The target is a nucleoside triphosphate pyrophosphatase from Micrococcaceae. The binding site is a mostly helical surface that mixes alanines and other nonpolar residues with charged ones, and takes in some loop and strand residues.

Target sequence: MGSASPGRAAVLKAAGIAFSQQGSHVDEDAVVAAAAAEAQARLTPAAQAQLLAEAKAADVAQTLRSNPTGSRLVLGCDSVFEFEGVAYGKPHTPQAARKRWLSQRGREGVLHSGHCLIDLQTGQKATECVSSTVRFASVTDEELEAYIATGEPLPCAGAFTVDGRAAALIDGIEGDFHAVVGLSPAALRRMLNQLGLPLTLVWPR

The binder is a 115-residue nanobody, starting as: QLQLVESGGGLVQAGGSMRLSCAASRNDAVIAMGWHRQAPGKQRELVAKIILDTIYYADSVKGRFTISRDNTKNTVYLQMNSLKVEDTAVYYCAAIFILGKQKYWGQGTQVTVSS

Folding the sequences together gives this model.
């Protein structure tokens, strides 16, 4: 898997999917800028997530071809939070996280998780972007400051994670819950099937 | 070592149809893939391209040509319908890859439309 996200690792582990982690070296801003320049337009948030998922998968695949580990499959993932048509990533700071929440509390946004699966044996790939609506509770100022003080929202797209403390701050999800965490096992199954591979290939015996 | 290989060209009568294919030798992630053409004595011109999920056509081929991509590999197709003599050209596949950000060209395939 071409991601350092603890949430994505937890999803795969809970689904019984055998994996190892490999960091990628993608300059994400440069990749998005190059694609936007070629299109002569701003990328949609969903296209951004999918483009970055593909770039991460390609980078890890290149690394593994140069330094084989016996892995057959590479999965790249990226998540982008969309609010009022604007793409948001990780806030990184308490100030940015607070600003994000003051705008989004009591409202809805869309979490886009891009996926790219590469079979290193055949060179074929499958892609899928999974988009889910997230409805935020009318979080009080006291609750918000306490949440930010934990540090939990800082490394998360949209300043939240549904599998942590923000579970109490989200009124509902329409779509794929695991994709909102960062990775959809259902999408992985579909992508495996597109490549002619069974889900049981990634379930250890 | 990356190569773009076109196929499907040849001779066709005006009003006919033809389908071109282009396959990349590796399935690396792409920003864009598409088709250009060059008629004798003319400059190479864009015919159609796919940038992510957005499709662009030259005005001269809109409604007659359709570009598509295989979702599982870096293969792009050009379905050409209602062909005209002025569509006669060498058709080139082009791709821009995310890693390296270099534009690659195929060798070209001749399409000849006879009256």
């Amino acid at each position: 898997m071409g991601s350092a996200s603890p949430g994505r690792a937890a999803v795969l582990k809970a689904a019984g999917i055998a994996f190892s982690q490999q960091g990628s070296h993608v300059d994400e801003d440069a990749v998005v800028a190059a694609a936007a320049a070629e299109a002569q337009a701003r990328l949609t948030p969903a296209a951004q997530a999918q483009l970055l998922a593909e770039a991460k998968a390609a980078d890890v695949a290149q690394t593994l071809r140069s330094n084989p580990t016996g892995s057959r499959l590479v999965l790249g993932c990226d998540s982008v939070f969309e609010f009022e048509g604007v793409a948001y990533g990780k806030p990184h700071t308490p100030q940015a996280a607070r600003k994000r929440w003051l705008s989004q509390r009591g409202r809805e946004g869309v979490l886009h998780s891009g996926h790219c699966l590469i079979d290193l044996q055949t060179g074929q790939k499958a892609t899928e972007c999974v988009s889910s609506t997230v409805r935020f509770a009318s979080v009080t100022d006291e609750e918000l400051e306490a949440y930010i003080a934990t540090g939990e929202p800082l490394p998360c797209a949209g300043a939240f994670t549904v599998d942590g403390r923000a579970a109490a701050l989200i009124d509902g999800i329409e779509g794929d819950f695991h994709a909102v965490v960062g990775l959809s096992p259902a999408a992985l199954r579909r992508m495996l099937n597109q490549l002619g591979l069974p889900l049981t290939l990634v379930w250890p015996r | 070592q990356l190569q773009l290989v076109e196929s499907g060209g040849g001779l066709v009568q005006a009003g006919g149809s033809m389908r071109l294919s282009c396959a990349a030798s590796r399935n690396d992630a792409v920003i864009a893939m598409g088709w250009h053409r060059q008629a004798p004595g003319k400059q190479r011109e864009l015919v159609a391209k796919i940038i992510l999920d957005t499709i662009y056509y030259a005005d001269s081929v809109k409604g007659r040509f359709t570009i598509s991509r295989d979702n599982t590999k870096n293969t792009v197709y050009l379905q050409m319908n209602s062909l005209k003599v002025e569509d006669t050209a060498v058709y080139y596949c082009a791709a821009i890859f995310i890693l390296g950000k270099q534009k690659y060209w195929g060798q070209g395939t001749q399409v000849t439309v006879s009256s």

Numbering is sequential along each chain, not by an antibody scheme. Nothing here is measured: structures and effects on binding alike are computed. Each trial makes substitutions in the parent sequence, meaning the best binder so far, and is compared with it.

## Trial 1

What does I96F in CDR3 do?

It gives a predicted gain and is carried forward. Phenylalanine rests against target E38, as isoleucine does, so the local contact does not explain the result. In CDR1, binder N27 and V30 gain backbone hydrogen bonds to target K125 and binder I31 reaches target L51, while contacts with target G123 and E54 lapse. The benefit may be indirect.

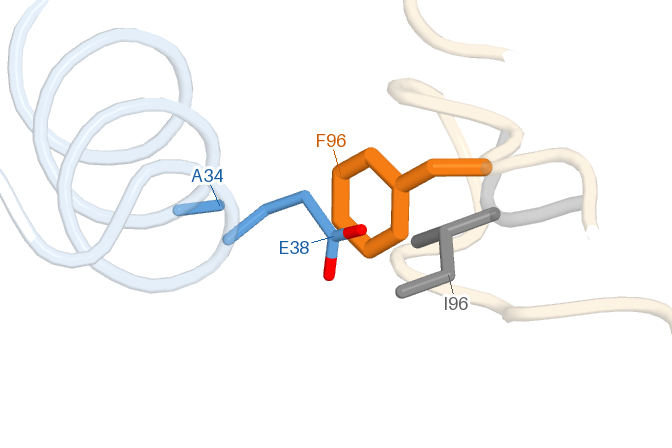
I96F beside target A34 and E38, with the old side chain gray, the new one orange and target residues blue. Each close-up shows one of several predicted models, with close polar atoms joined by dashes; only those that persist from model to model count as bonds in the text.

## Trial 2

How does I51L+G100S, in CDR2 and CDR3, fare?

A predicted gain makes this the parent sequence. Leucine keeps isoleucine's contacts with target E38 and A39, and neither residue at binder position 100 steadily touches the target. Elsewhere, binder K73 adds a hydrogen bond to target T127 and binder K101 meets target A30. These may help, but neither substitution can be credited alone.

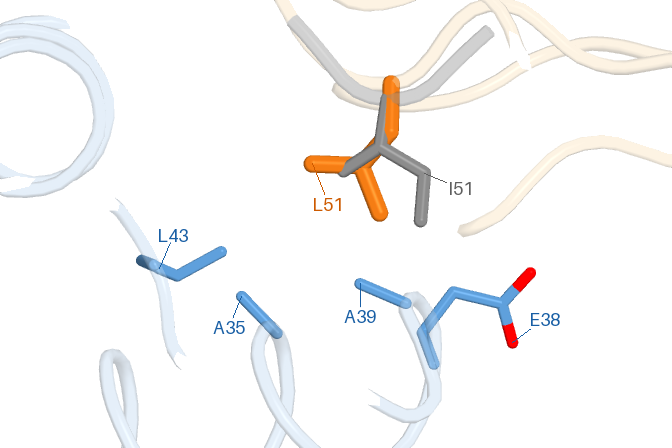
I51L with target A35, E38, A39 and L43.

## Trial 3

What follows from D28W+V30L+I31F+I98Y, in CDR1 and CDR3?

The predicted loss is large, and the variant cannot be reliably placed. In the parent sequence, D28 forms a salt bridge with target R65, V30 bonds through its backbone to target K125, and I31 and I98 both touch target L51. Tryptophan removes the charge, and four larger side chains may crowd the interface.

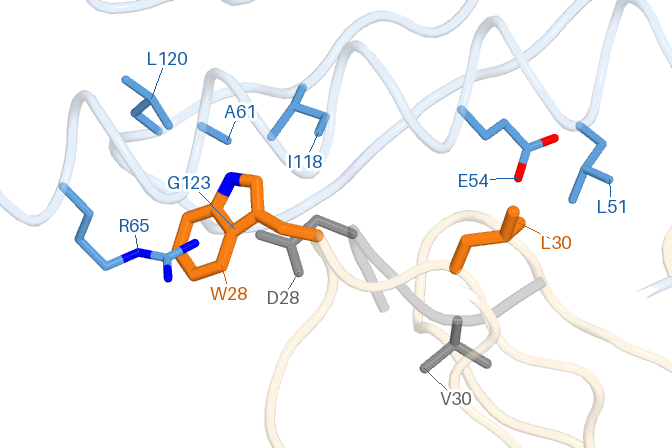
D28W and V30L with target L51, E54, A61, R65, I118, L120 and G123.

## Trial 4

How does D28E+L51K+L52Q+F96M, spanning all three CDRs, compare?

It brings a large predicted loss, with no dependable binding geometry. Glutamate preserves the charge facing target R65, but the replaced leucines lie against target E38, A39, A47 and L51, and the phenylalanine against target A34 and E38. Lysine and glutamine may suit this largely nonpolar surface poorly, though no substitution is isolated.

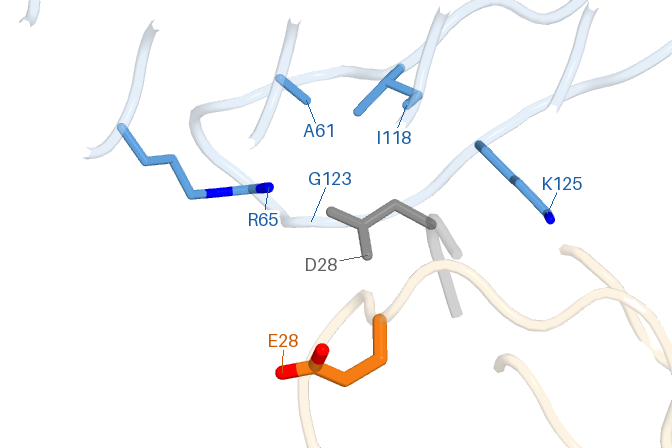
D28E, laid onto the earlier design's pose, with target A61, R65, I118, G123 and K125.

## Trial 5

What is the effect of I31L+L52F+F96Y+L99R, again across all three CDRs?

The result is a predicted gain, and all four join the parent sequence. Where leucine 99 only leans on target A58, D59 and Q62, arginine forms a salt bridge with D59 and hydrogen-bonds to its backbone and to target H25 and T63. Its charged, hydrogen-donating tip plausibly suits this polar patch.

The binder shifts. Its residue 31 moves from target L51 to A34 and A35, its F52 covers target L51, E54 and A55, and its Y96 retains target A34. Binder A29 gains a backbone hydrogen bond to target Q62, while binder D28 gives up its salt bridge with target R65.

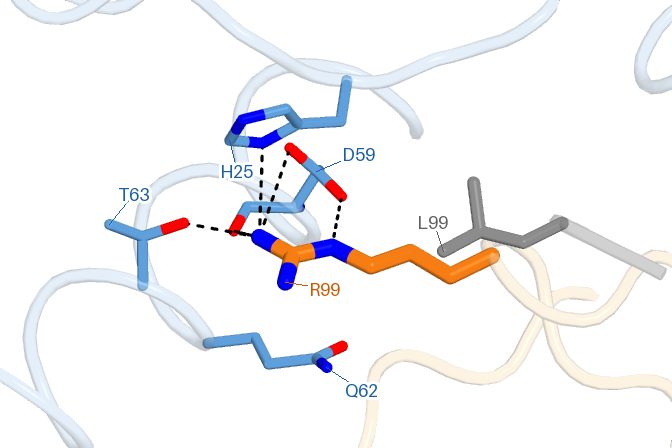
L99R with target H25, D59, Q62 and T63, the old binder laid onto the new pose.

## Trial 6

Where does A29G+F52L+Y96F+R99L, touching every CDR, leave the design?

It shows a predicted loss. Leucine 99 touches target A58 and D59 without arginine's polar bonds, glycine 29 loses the bond to target Q62, and leucine 52 leaves target E54 and A55. Residue 96 trades target A34 for E38. The shifted binder regains the salt bridge to target R65, apparently too little compensation.

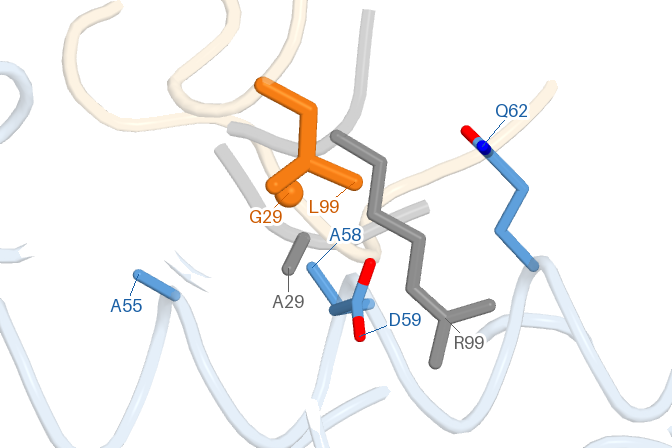
R99L and A29G with target A55, A58, D59 and Q62, the old binder laid onto the new pose.

## Trial 7

What does R99L in CDR3 do alone?

It causes a large predicted loss. Leucine sits against target A55, A58 and D59, but its side chain offers no charge or hydrogen bonds. The binder also moves, separating its A29 from target A58 and Q62. This single substitution isolates the arginine's value, which probably lies in polar bonds that also position the binder.

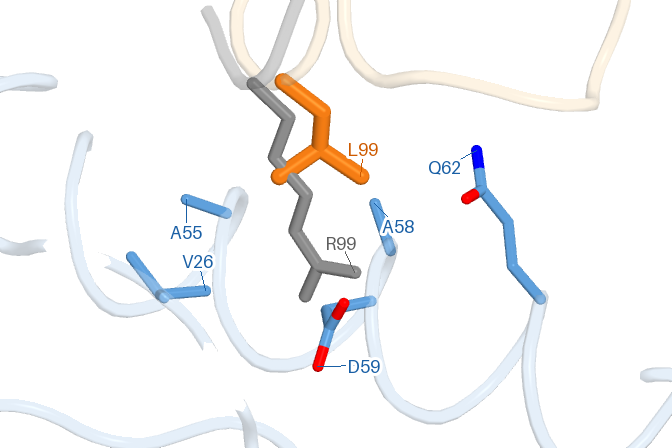
R99L with target V26, A55, A58, D59 and Q62, the old binder laid onto the new pose.

## Trial 8

How does L31I+K101A, in CDR1 and CDR3, turn out?

A large predicted loss follows. Isoleucine contacts target V31 instead of A34 and A35, and alanine forfeits lysine's salt bridge to target D27 and contact with target A30. The missing charge is a plausible cause, though the altered branching at position 31 may contribute.

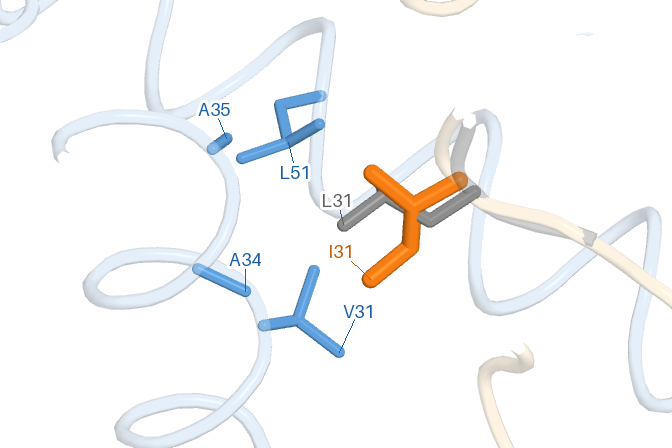
L31I with target V31, A34, A35 and L51.

## Trial 9

What comes of L31F+F52V+D53G+Y56W, in CDR1 and CDR2?

The outcome is a predicted loss, with the binder docked differently. Phenylalanine 31 finds no steady partner, valine 52 reaches target Q50 and L51 but not E54 or A55, and tryptophan 56 only grazes target A39 and Q40. Glycine 53 removes a likely repulsion from target E54, but also a salt bridge with target K125.

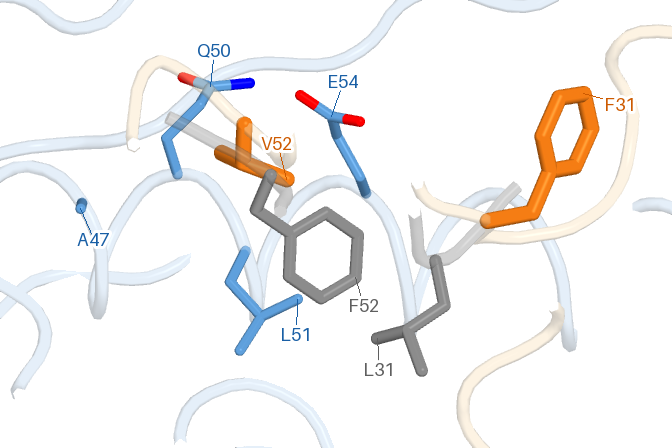
F52V and L31F with target A47, Q50, L51 and E54, the old binder laid onto the new pose.

## Trial 10

How does the CDR3 pair R99L+K103R fare?

Here the predicted loss is large. Arginine 103 keeps lysine's salt bridge with target E38, whereas leucine 99 drops the bonds to target H25, D59 and T63, and the binder shifts. Judging from trial 7, R99L could account for the result.

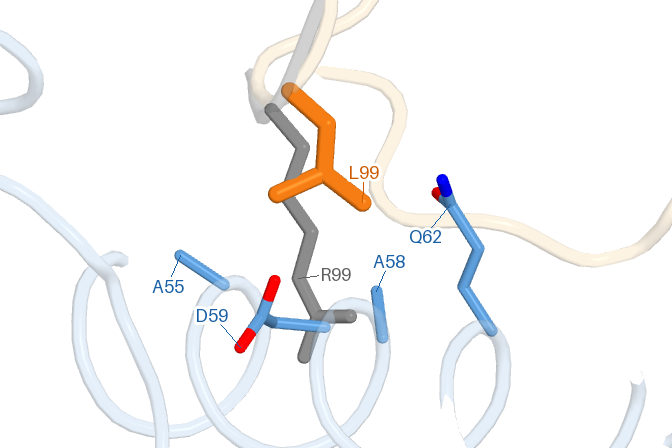
R99L with target A55, A58, D59 and Q62, the old binder laid onto the new pose.

## Trial 11

What happens with A29Y+L51M+R99N+K103N, spread over the CDRs?

The variant suffers a large predicted loss and has no trustworthy placement. Short, neutral asparagines cannot reproduce the salt bridges to target D59 and E38. Tyrosine may also fit poorly where alanine meets target A58, and methionine changes the side chain facing target A35 and E38. The effects cannot be separated.

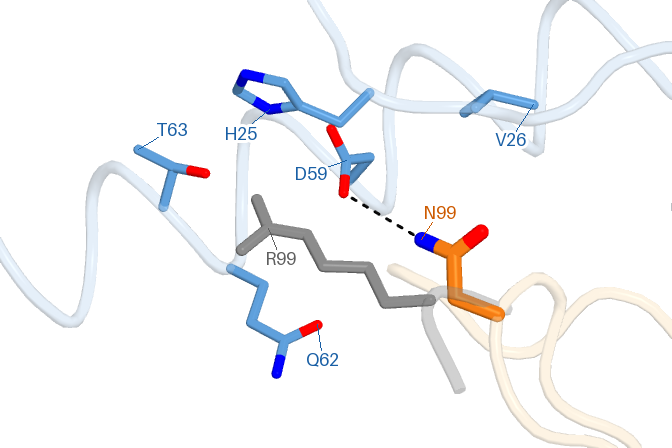
R99N with target H25, V26, D59, Q62 and T63.

## Trial 12

How does Y56F+Y96F+I98E+R99Q, in CDR2 and CDR3, compare?

It yields a large predicted loss, leaving the arrangement of the complex uncertain. Glutamate replaces a nonpolar contact with target A55, while glutamine removes the charge paired with target D59, so CDR3 probably matches this acidic helix less well. The rings that face target A39 and A34 also lose their hydroxyls.

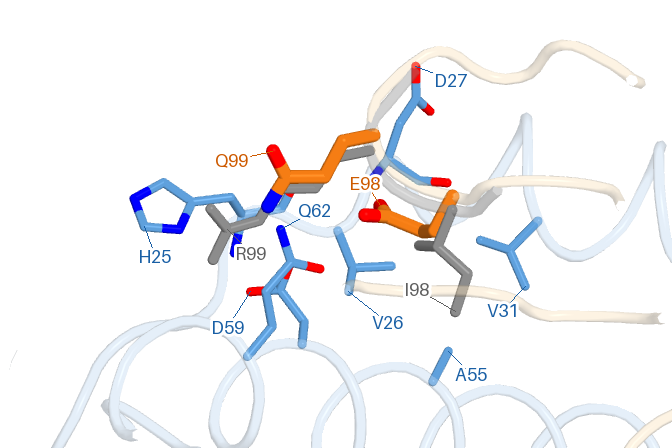
R99Q and I98E, laid onto the earlier design's pose, with target H25, V26, D27, V31, A55, D59 and Q62.

## Trial 13

What does D28Y+A29Y+L51V+K103H, across the CDRs, produce?

It produces a large predicted loss. Tyrosine 28 retains target Q62, tyrosine 29 spreads over target L51, E54, A55 and A58, and valine 51 exchanges target A35 for A39. Residue 29 now hydrogen-bonds to target E54 rather than Q62, and histidine 103 reduces the salt bridge with target E38 to a hydrogen bond. Broader contact seemingly fails to offset these changes and the binder's shift.

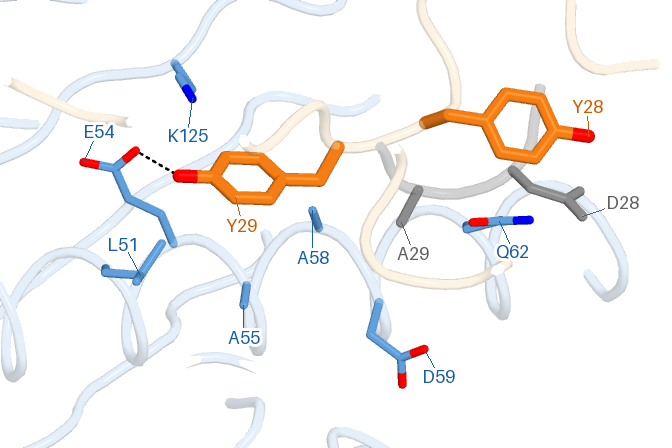
A29Y and D28Y with target L51, E54, A55, A58, D59, Q62 and K125.

## Trial 14

What is the effect of A32G+Y96F, in CDR1 and CDR3?

A large predicted loss results, with no reliable docking. In the parent sequence, A32 touches target E38 and Y96 touches target A34. Glycine removes a methyl group and may loosen CDR1. The tyrosine hydroxyl could matter too, although its contacts do not show why.

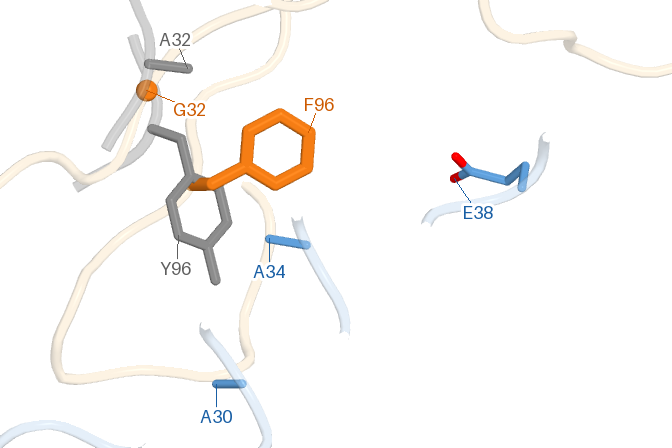
Y96F and A32G with target A30, A34 and E38.

## Trial 15

How does L31Y+R99L, in CDR1 and CDR3, turn out?

It gives a predicted loss, and the binder sits differently. Tyrosine 31 lacks leucine's steady contact with target A34 and A35, and leucine 99 meets target V31 in place of arginine's polar partners. The contacts do not explain why the loss is milder than with R99L alone.

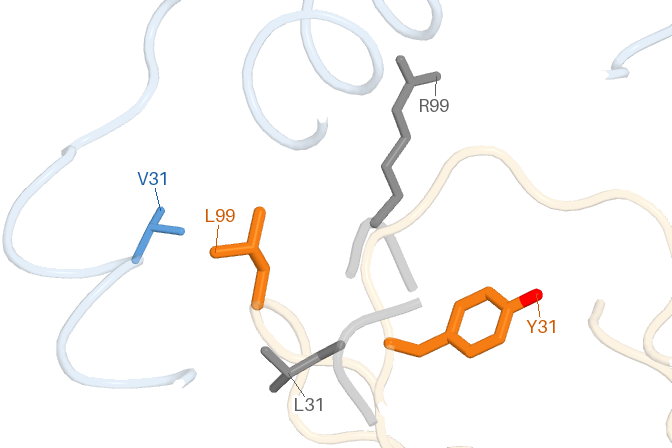
R99L and L31Y with target V31, the old binder laid onto the new pose.

## What the predictions favor

The best design is the trial 5 variant, a large predicted gain over the start, with a confidently modelled interface. It carries I31L+I51L+L52F+I96Y+L99R+G100S.

Its sequence: QLQLVESGGGLVQAGGSMRLSCAASRNDAVLAMGWHRQAPGKQRELVAKILFDTIYYADSVKGRFTISRDNTKNTVYLQMNSLKVEDTAVYYCAAYFIRSKQKYWGQGTQVTVSS

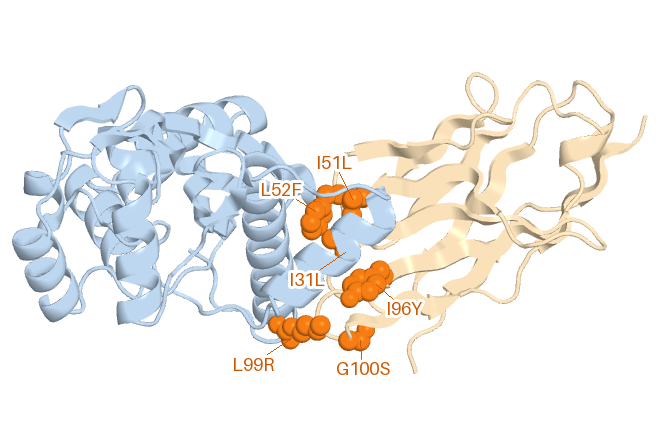
The final complex, target pale blue and binder pale orange, with side chains that differ from the start as orange spheres.

The predictions favor positive side chains facing the target's acidic residues. The clearest case is binder R99, which engages target D59, H25 and T63. Binder K101 pairs with target D27, and binder K49 and K103 with target E38, although none of these lysines is tested alone.

They also favor close packing on the target's helices: leucines at binder positions 31 and 51, isoleucine at 98, aromatic rings at 52, 56 and 96, and small alanines at 29 and 32. This advice is more tentative, since it rests mostly on combined substitutions.

Above all, the predictions argue against replacing binder R99 with a neutral residue. Predicted losses also accompany rings at binder positions 29 or 31, glycine at 29 or 32, polar or charged residues at 51, 52 or 98, and removal of the positive charge at 101 or 103.